The target is an Sm domain-containing protein from Tubulinosematidae.

Target sequence: MPATNIFESFINKEISVKTQDTMYYGKLISIDGYLNCILENSTIVFNNNELKEDVLFIKGASIDHISIK

Starting nanobody, numbered sequentially along the chain: EVQLVESGGGLVQPGGSLRLSCAASGGTSNILTMGWFRQAPGKEREFVAAINLEGGPTAYADSVKGRFTISADNSKNTAYLQMNSLKPEDTAVYYCAKDDKYGRTDWGQGTLVTVSS

Predicted structure:
């Protein structure tokens, strides 16, 4: 995957991702310049429900914003 | 090849606002992402915000989320950082950066922001 140099130092850090209806929390494993990202050990929060996933792909085009610790 | 010029830095009181601009020139057609980093004296440079120029998704450091807003004007090849509710902890040299589609990163020379009473 082509790396985005802007985000290289945040690999393996905890992030949150906001889409239209959903918040995602997890460890950032990879991200590209389109903000396509892969999270590990993720929590998905949707309509007061909470789900866990070991590995999660989030399409950058669906993202409103990312928050990086 | 690509030149990045920051502007808008200065001295501001706590609670104040500043708007930084980063104008890109040269071979700008391959720019994919523009962003802002900052470096306070004696500290490592840290990520502040970034924006994807093709779809517009943004990323923020938690420490600035809700206070800073990144935006872009592709017709001017310019990214902006609106900084509101500034705190003394925001004092730093702010650097603009860009990534292109080939993985190349270029940096500006920085603009100083001082938040002090």
């Amino acid at each position: 995957m082509p790396a985005t140099n802007i985000f290289e130092s945040f690999i393996n850090k905890e992030i949150s991702v906001k889409t239209q209806d959903t918040m995602y929390y997890g460890k950032l494993i990879s991200i590209d310049g389109y903000l396509n990202c892969i999270l590990e050990n993720s929590t998905i929060v949707f309509n007061n429900n909470e789900l866990k996933e070991d590995v999660l792909f989030i399409k950058g085009a669906s993202i409103d914003h990312i928050s990086i610790k | 090849e690509v030149q990045l010029v920051e502007s808008g830095g200065g001295l501001v009181q706590p609670g104040g606002s500043l708007r930084l601009s980063c104008a890109a020139s040269g071979g700008t057609s391959n720019i994919l992402t523009m962003g802002w980093f900052r470096q306070a004296p004696g500290k490592e440079r840290e990520f502040v915000a970034a924006i994807n120029l093709e779809g517009g998704p943004t990323a923020y450091a938690d420490s600035v989320k809700g206070r800073f807003t990144i935006s872009a004007d592709n017709s001017k090849n310019t990214a902006y950082l609106q900084m509101n509710s500034l705190k003394p902890e925001d004092t730093a040299v702010y650097y603009c950066a860009k990534d292109d589609k080939y993985g190349r990163t270029d940096w500006g020379q920085g603009t100083l922001v001082t938040v002090s009473s």

Nothing here was measured: every structure and outcome is a computed prediction.

Q: Thr58, in the binder's CDR2, makes a backbone hydrogen bond with target Ile66. True or false: relative to the starting design, Thr58Ala is predicted to favor binding.

A: False; predicted binding is about the same, so the starting sequence remains the working design. Alanine keeps the bond to Ile66, which runs between backbones and apparently has no need of threonine's side chain.

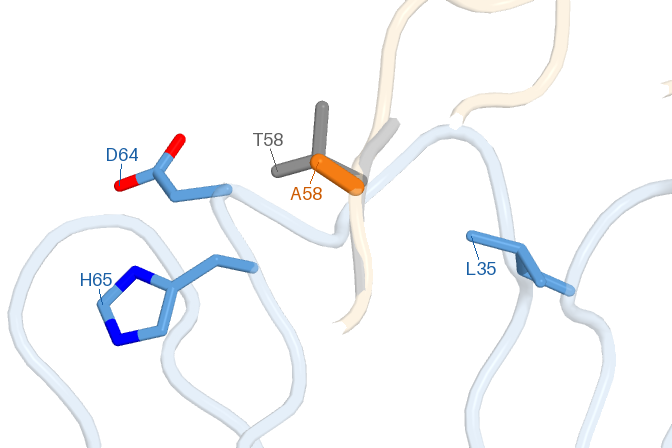
Thr58Ala, with the old side chain in gray, the new one in orange, and target Leu35, Asp64 and His65 in blue. Throughout, dashed lines are the polar contacts of just the one model drawn; the text counts only contacts that most of the models share.

Q: Next door, binder Pro57 rests against target Leu35 and Ile63. Is Pro57Phe likely to strengthen modelled binding?

A: No, it probably weakens it, and proline stays. The variant cannot be placed reliably on the target. Phenylalanine may be too large for this hydrophobic patch, or the loop may depend on proline's rigidity.

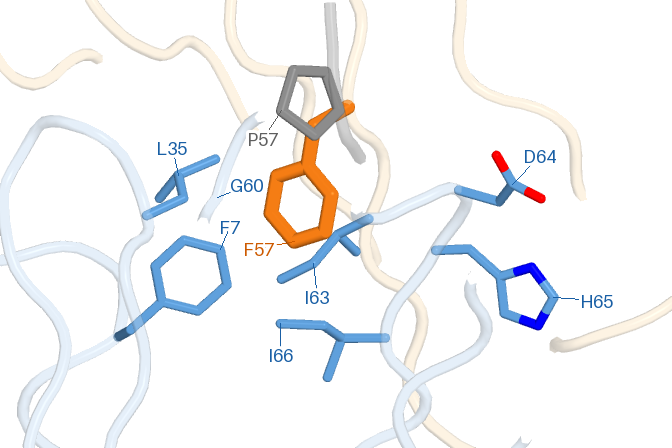
Pro57Phe among target residues including Phe7, Leu35 and Ile63.

Q: Ala59, also in CDR2, only grazes target Phe7, Ile66 and Ile68. Does Ala59Gly render the nanobody less effective at binding in the prediction?

A: No; it is about equally effective, and the edit is not kept. Glycine still brushes Phe7 and Ile66, while binder Leu32 picks up a contact with target Pro2. Alanine's methyl group seems to contribute little at this stage.

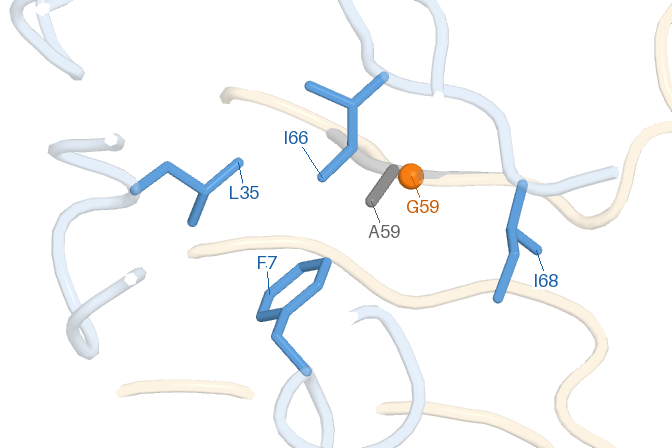
Ala59Gly with target Phe7, Leu35, Ile66 and Ile68.

Q: Binder Gly35 and Glu54 lightly touch target Ile6 and Tyr34, respectively. Asp99, in CDR3, lies against target Thr4 and Ile6 and hydrogen-bonds to the backbone of Asn5 and Ile6. If Gly35Val/Glu54Ile/Asp99Val were the only difference from the working design, would predicted binding remain the same?

A: No, it would fall sharply, and the edits are dropped. No dependable complex emerges. Valine cannot make aspartate's side-chain hydrogen bonds, which is one possible cause, but any of the three edits could contribute.

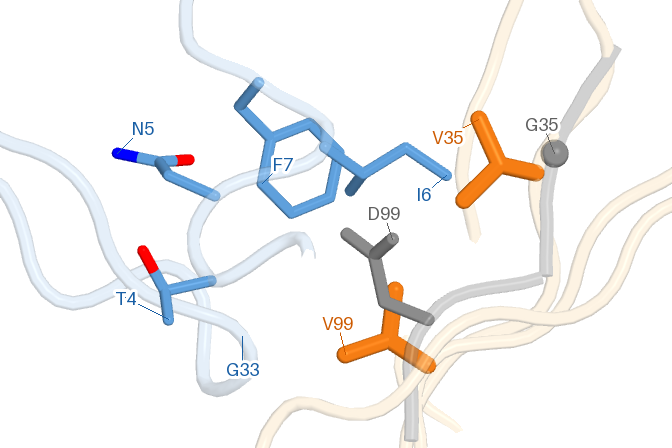
Asp99Val and Gly35Val with target Thr4, Asn5, Ile6 and Phe7.

Q: Gly35, in the binder's CDR1, sits just within reach of target Ile6. True or false: Gly35Asp on its own is expected to favor binding.

A: False; it is expected to disfavor binding strongly, so glycine stays. The binder's position becomes uncertain. A likely explanation is that aspartate forces both bulk and charge into a tight space beside a hydrophobic side chain.

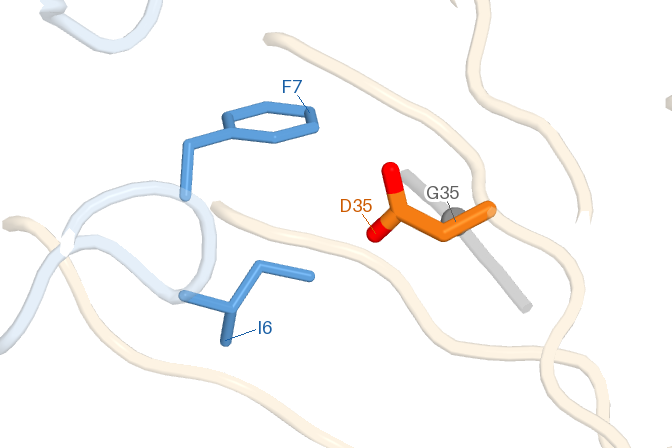
Gly35Asp beside target Ile6 and Phe7.

Q: Back in CDR2, Pro57 contacts target Leu35 and Ile63, Thr58 bonds to the backbone of target Ile66, and Ala59 skims target Phe7, Ile66 and Ile68. Is Pro57Ile/Thr58Val/Ala59Leu likely to strengthen computed binding?

A: No, it probably weakens it, and the working design is unchanged. There is no trustworthy structure to inspect. Greasier side chains might seem suited to this surface, but the extra volume or the loss of proline may spoil the fit.

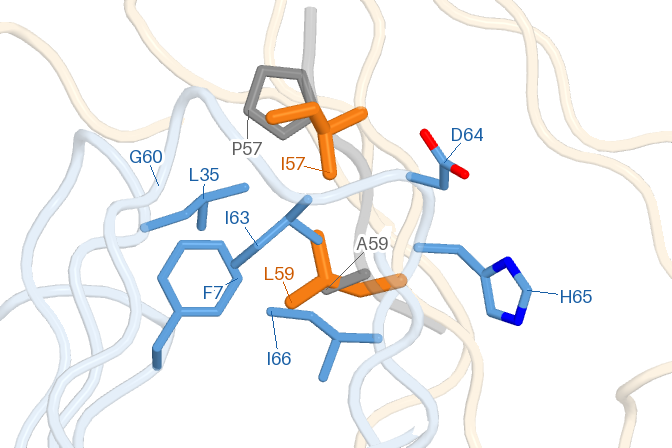
Pro57Ile and Ala59Leu with target Phe7, Leu35, Ile63 and Ile66.

Q: Binder Asp99 holds the target backbone at Asn5 and Ile6 and touches Thr4. Is Asp99Thr predicted to make the binder less effective?

A: Yes, less effective, so aspartate stays. The variant finds no convincing position on the target. Backbone NH groups are good partners for a carboxylate, and threonine's neutral hydroxyl, with its shorter reach, is probably a poor substitute.

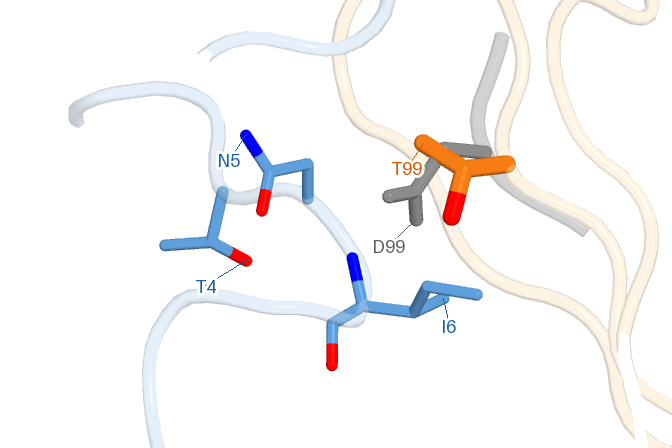
Asp99Thr next to target Thr4, Asn5 and Ile6.

Q: Asn52, in CDR2, hydrogen-bonds to the backbone of target Gly33. If Asn52Ile were the only change, would modelled binding remain the same?

A: Yes, roughly, and the edit is not adopted. Isoleucine gives up the hydrogen bond and leans on target Phe7 and Leu35. Elsewhere, binder Pro57 loses its packing against target Ile63, as does binder Asp99 against target Thr4. The gains and losses appear to cancel.

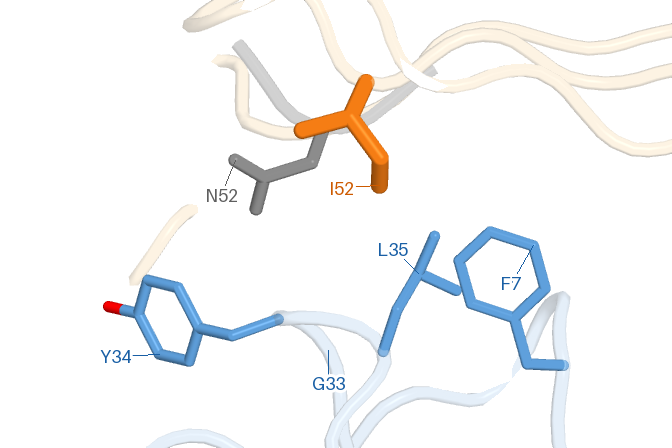
Asn52Ile with target Phe7, Gly33, Tyr34 and Leu35.

Q: Asn52Asp turns the same binder amide, the one bonded to target Gly33, into a carboxylate. True or false: this would favor predicted binding.

A: False; the prediction is weaker binding, and asparagine remains. The complex is no longer well defined. Aspartate has no side-chain hydrogen to donate to a backbone carbonyl, but isoleucine manages without that bond, so the likelier problem is a negative charge in a partly hydrophobic spot.

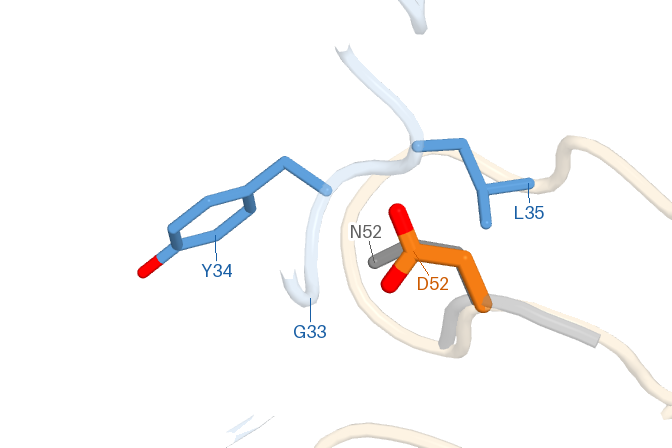
Asn52Asp near target Gly33, Tyr34 and Leu35.

Q: Binder Thr58 pairs through its backbone with target Ile66. Is Thr58Met likely to strengthen binding in the model?

A: Yes, likely, and this variant becomes the working design. Met58 keeps the bond to Ile66 and adds a backbone bond with target Asp64, extending the pairing along that strand. Since the new bond uses only main-chain atoms, methionine may help indirectly, by settling the backbone in a way that neither threonine nor alanine does.

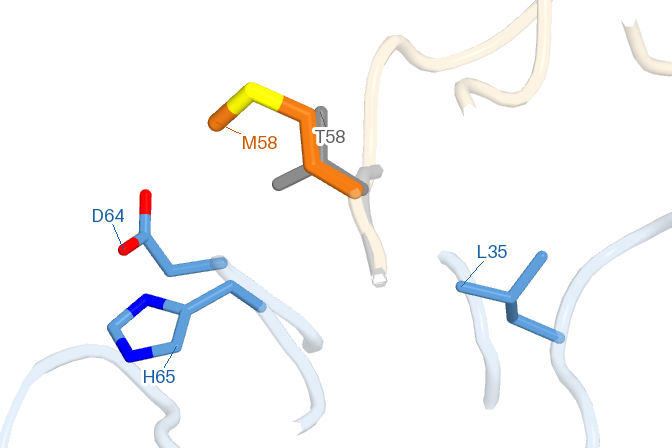
Thr58Met with target Leu35, Asp64 and His65.

Q: Binder Asp99 now hydrogen-bonds to target Thr4 as well as to the backbone of Asn5 and Ile6. Does Asp99Glu render the binder less effective in the prediction?

A: Yes, less effective, and the variant is set aside. Glutamate lies against target Asn5 and Ile6, but of the old hydrogen bonds it keeps only the one to Ile6. Binder Ala97 loses its contact with Ile6. Binder Thr105 gains one there and swaps its bond to target Asn5 for one to the Thr4 backbone. The extra methylene seems to nudge this whole corner out of place.

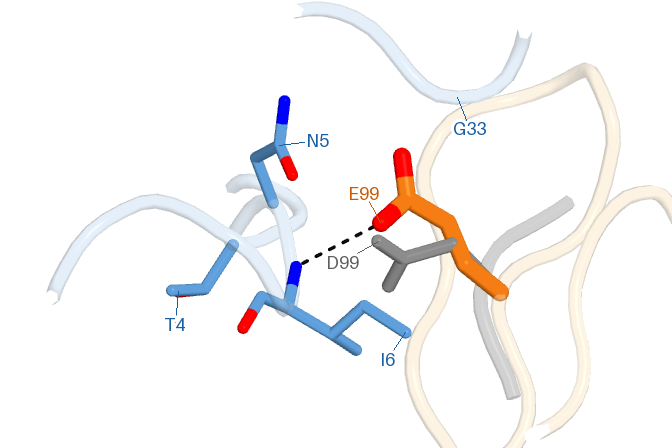
Asp99Glu with target Thr4, Asn5, Ile6 and Gly33.

Q: Gly103, in CDR3, makes glancing contact with target Ala3 and Asn5. With Gly103Tyr as the only difference from the working design, would computed binding remain the same?

A: Yes, it would stay about level, and glycine is retained. Tyrosine merely brushes Ala3. The position probably lies at the rim of the interface, where a ring has room but little to hold.

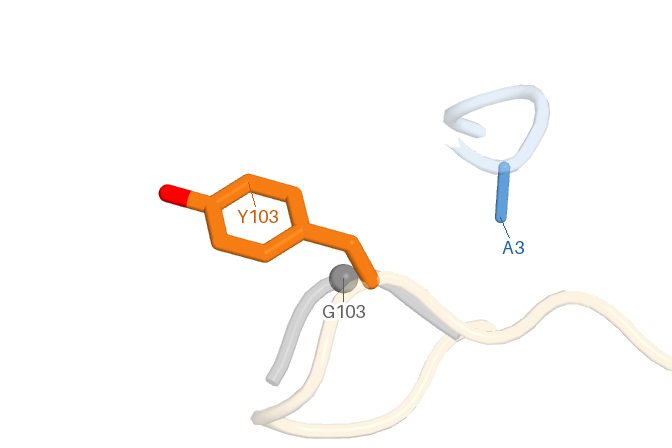
Gly103Tyr near target Ala3.

Q: Binder Ala59 now sits against target Phe10, Lys98 grazes target Ile6, and Asp99 grips the target from Thr4 to Ile6. True or false: Ala59Leu/Lys98Phe/Asp99Val is predicted to favor binding.

A: False; predicted binding is far weaker, and nothing is carried forward. The binder has no reliable placement. Ala59Leu and Asp99Val have each appeared in an earlier unfavorable combination, so crowding and lost hydrogen bonds are both plausible, though none of these edits is tested alone.

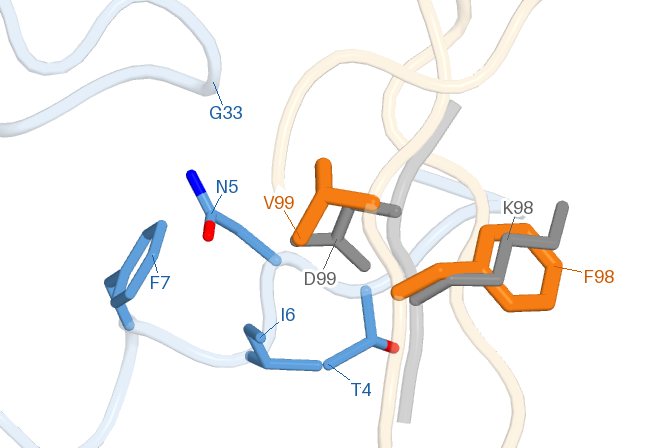
Asp99Val and Lys98Phe with target Thr4, Asn5, Ile6 and Phe7.

Q: Leu32, in CDR1, covers target Gly33 and Tyr34. In CDR3, Lys101 just reaches target Pro2 and Tyr34, and Gly103 skims target Ala3 and Asn5. Is Leu32Phe/Lys101His/Gly103Asn likely to strengthen modelled binding?

A: No, it probably weakens it greatly, and the edits are discarded. Phe32 keeps leucine's partners, His101 has no consistent contact, and Asn103 touches the target only lightly. Binder Glu54 gains a hydrogen bond to target Tyr34, but binder Thr33 and Met58 lose theirs to target Gly33 and Asp64, respectively. Together, the edits may shift how the nanobody sits.

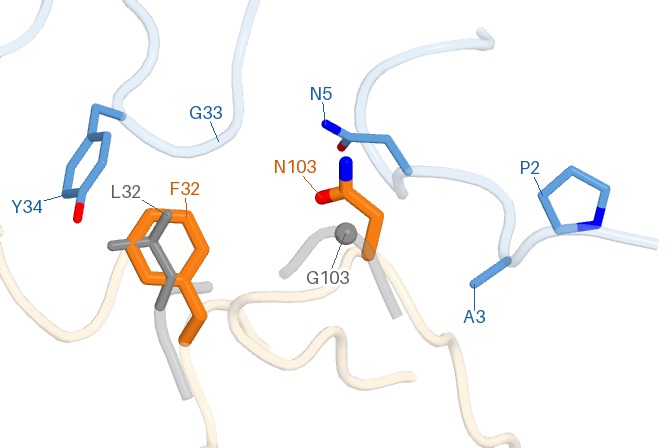
Leu32Phe and Gly103Asn with target Pro2, Ala3, Asn5, Gly33 and Tyr34.

Q: Binder Thr33, in CDR1, nestles against target Ile6 and Phe7 and hydrogen-bonds to the backbone of target Gly33. Is Thr33Val expected to make the binder less effective?

A: No, more effective, and the edit joins the working design. Valine keeps the contacts with Ile6 and Phe7 and now simply rests against Gly33. It has nearly the same shape as threonine, with a methyl in place of the hydroxyl. Among these hydrophobic neighbors, the hydrogen bond may not have repaid the cost of burying a polar group.

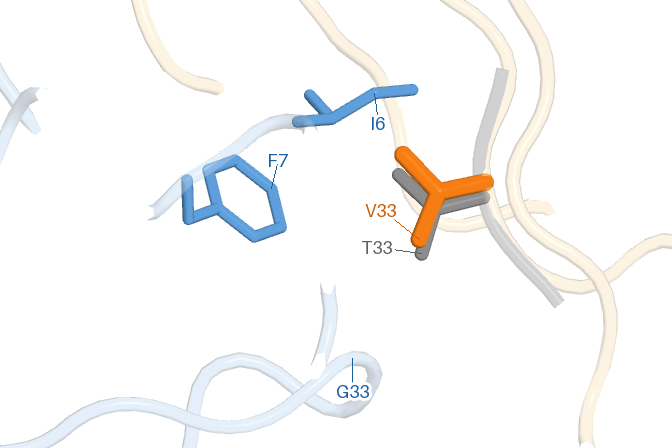
Thr33Val with target Ile6, Phe7 and Gly33.

Q: In CDR2, Gly56 lies at the edge of target Asp64, Met58 pairs with the target backbone at Asp64 and Ile66, and Ala59 contacts target Phe10. If Gly56Lys/Met58Asn/Ala59Arg were the only difference, would predicted binding remain the same?

A: No, it would drop steeply, and the working design stands. The complex is too uncertain to show why. A long, charged arginine may fit badly against Phe10, although replacing the flexible glycine or the methionine could matter too.

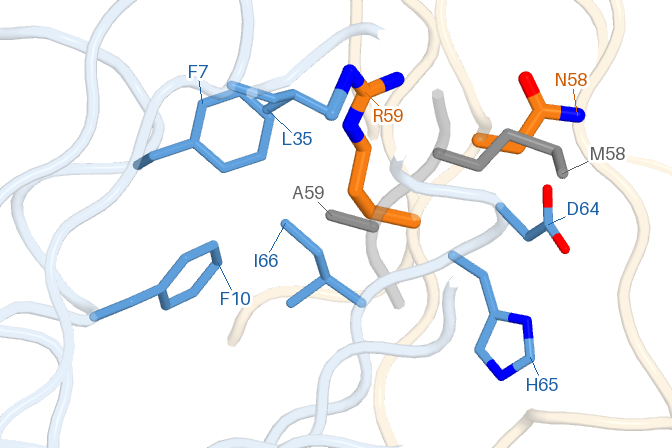
Ala59Arg and Met58Asn with target Phe7, Phe10, Asp64 and Ile66.

Q: Binder Lys101 has only a faint contact with target Tyr34. True or false: relative to the working design, Lys101Arg would favor computed binding.

A: False; the prediction is essentially unchanged, and lysine stays. Arginine forms a hydrogen bond to Tyr34, while target Ser67 switches its hydrogen bond from binder Asp62 to binder Lys65. The bond to Tyr34 may add little because water competes for the same groups.

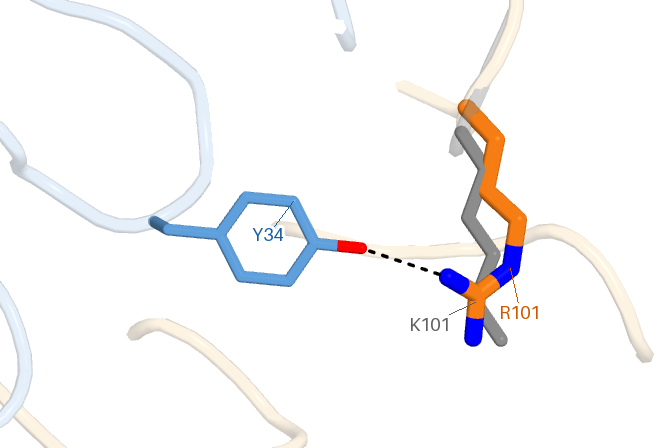
Lys101Arg beside target Tyr34.

Q: Binder Asn52 bonds to the backbone of target Gly33, Ala97 touches target Ile6, and Asp99 hydrogen-bonds along target Thr4, Asn5 and Ile6. Is Asn52Ser/Ala97Ile/Asp99Glu likely to strengthen predicted binding?

A: Yes, likely, and all three edits are kept. Ser52 preserves the bond to Gly33, Ile97 meets Ile6, and Glu99 lies along Asn5 and Ile6, bonding to the latter's backbone. Binder Glu54 settles against target Tyr34, while binder Thr105 loses its bond to target Asn5.

Asp99Glu was unfavorable alone, when binder Ala97 lost touch with target Ile6. Perhaps the larger isoleucine bridges that gap. However, Ser52 arrives with it and Val33 has been added since, so no single edit can take the credit.

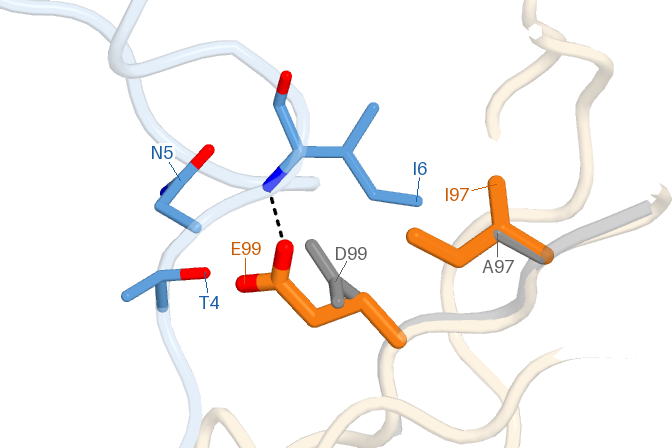
Asp99Glu and Ala97Ile with target Thr4, Asn5 and Ile6.

The best design overall carries Thr33Val/Asn52Ser/Thr58Met/Ala97Ile/Asp99Glu. It is predicted to bind far better than the starting nanobody, with moderate confidence in the modelled interface.

Final sequence: EVQLVESGGGLVQPGGSLRLSCAASGGTSNILVMGWFRQAPGKEREFVAAISLEGGPMAYADSVKGRFTISADNSKNTAYLQMNSLKPEDTAVYYCIKEDKYGRTDWGQGTLVTVSS

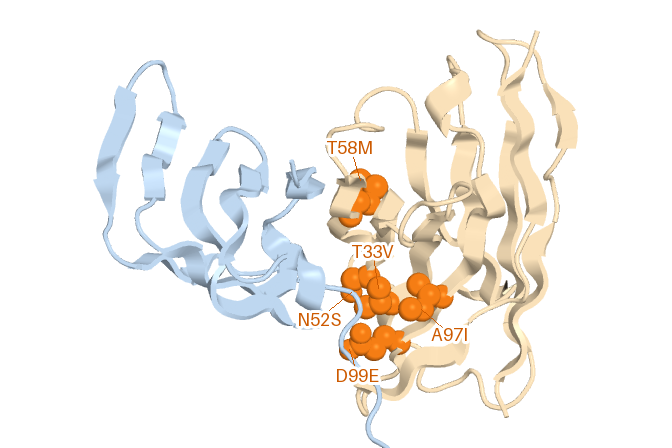
The final complex, with the target in pale blue, the binder in pale orange, and side chains that differ from the start as orange spheres.

The predictions favor a binder that pairs with the target strand from Asp64 to Ile68 and covers the hydrophobic surface around target Ile6, Phe7, Phe10 and Leu35. Binder Met58, Tyr60 and Asp62 supply the backbone pairing, with methionine the best residue tried at 58. Binder Val33, Phe47, Ala50, Pro57, Ala59 and Ile97 supply the nonpolar cover, and Leu32 lies over target Gly33 and Tyr34. Binder position 52 accepts an uncharged side chain, either polar or hydrophobic. Position 99 does best with a carboxylate facing the target backbone at Ile6: aspartate, or glutamate in the company of the other final edits.

On the binder, the predictions argue against aspartate at 35 or 52, phenylalanine in place of Pro57, and removing the acid at 99. Large side chains at 59 also look risky, although they appear only in combinations. Bigger residues at 101 and 103 bring no expected gain, so the modelled advantage lies in a close hydrophobic fit and well-satisfied backbone hydrogen bonds.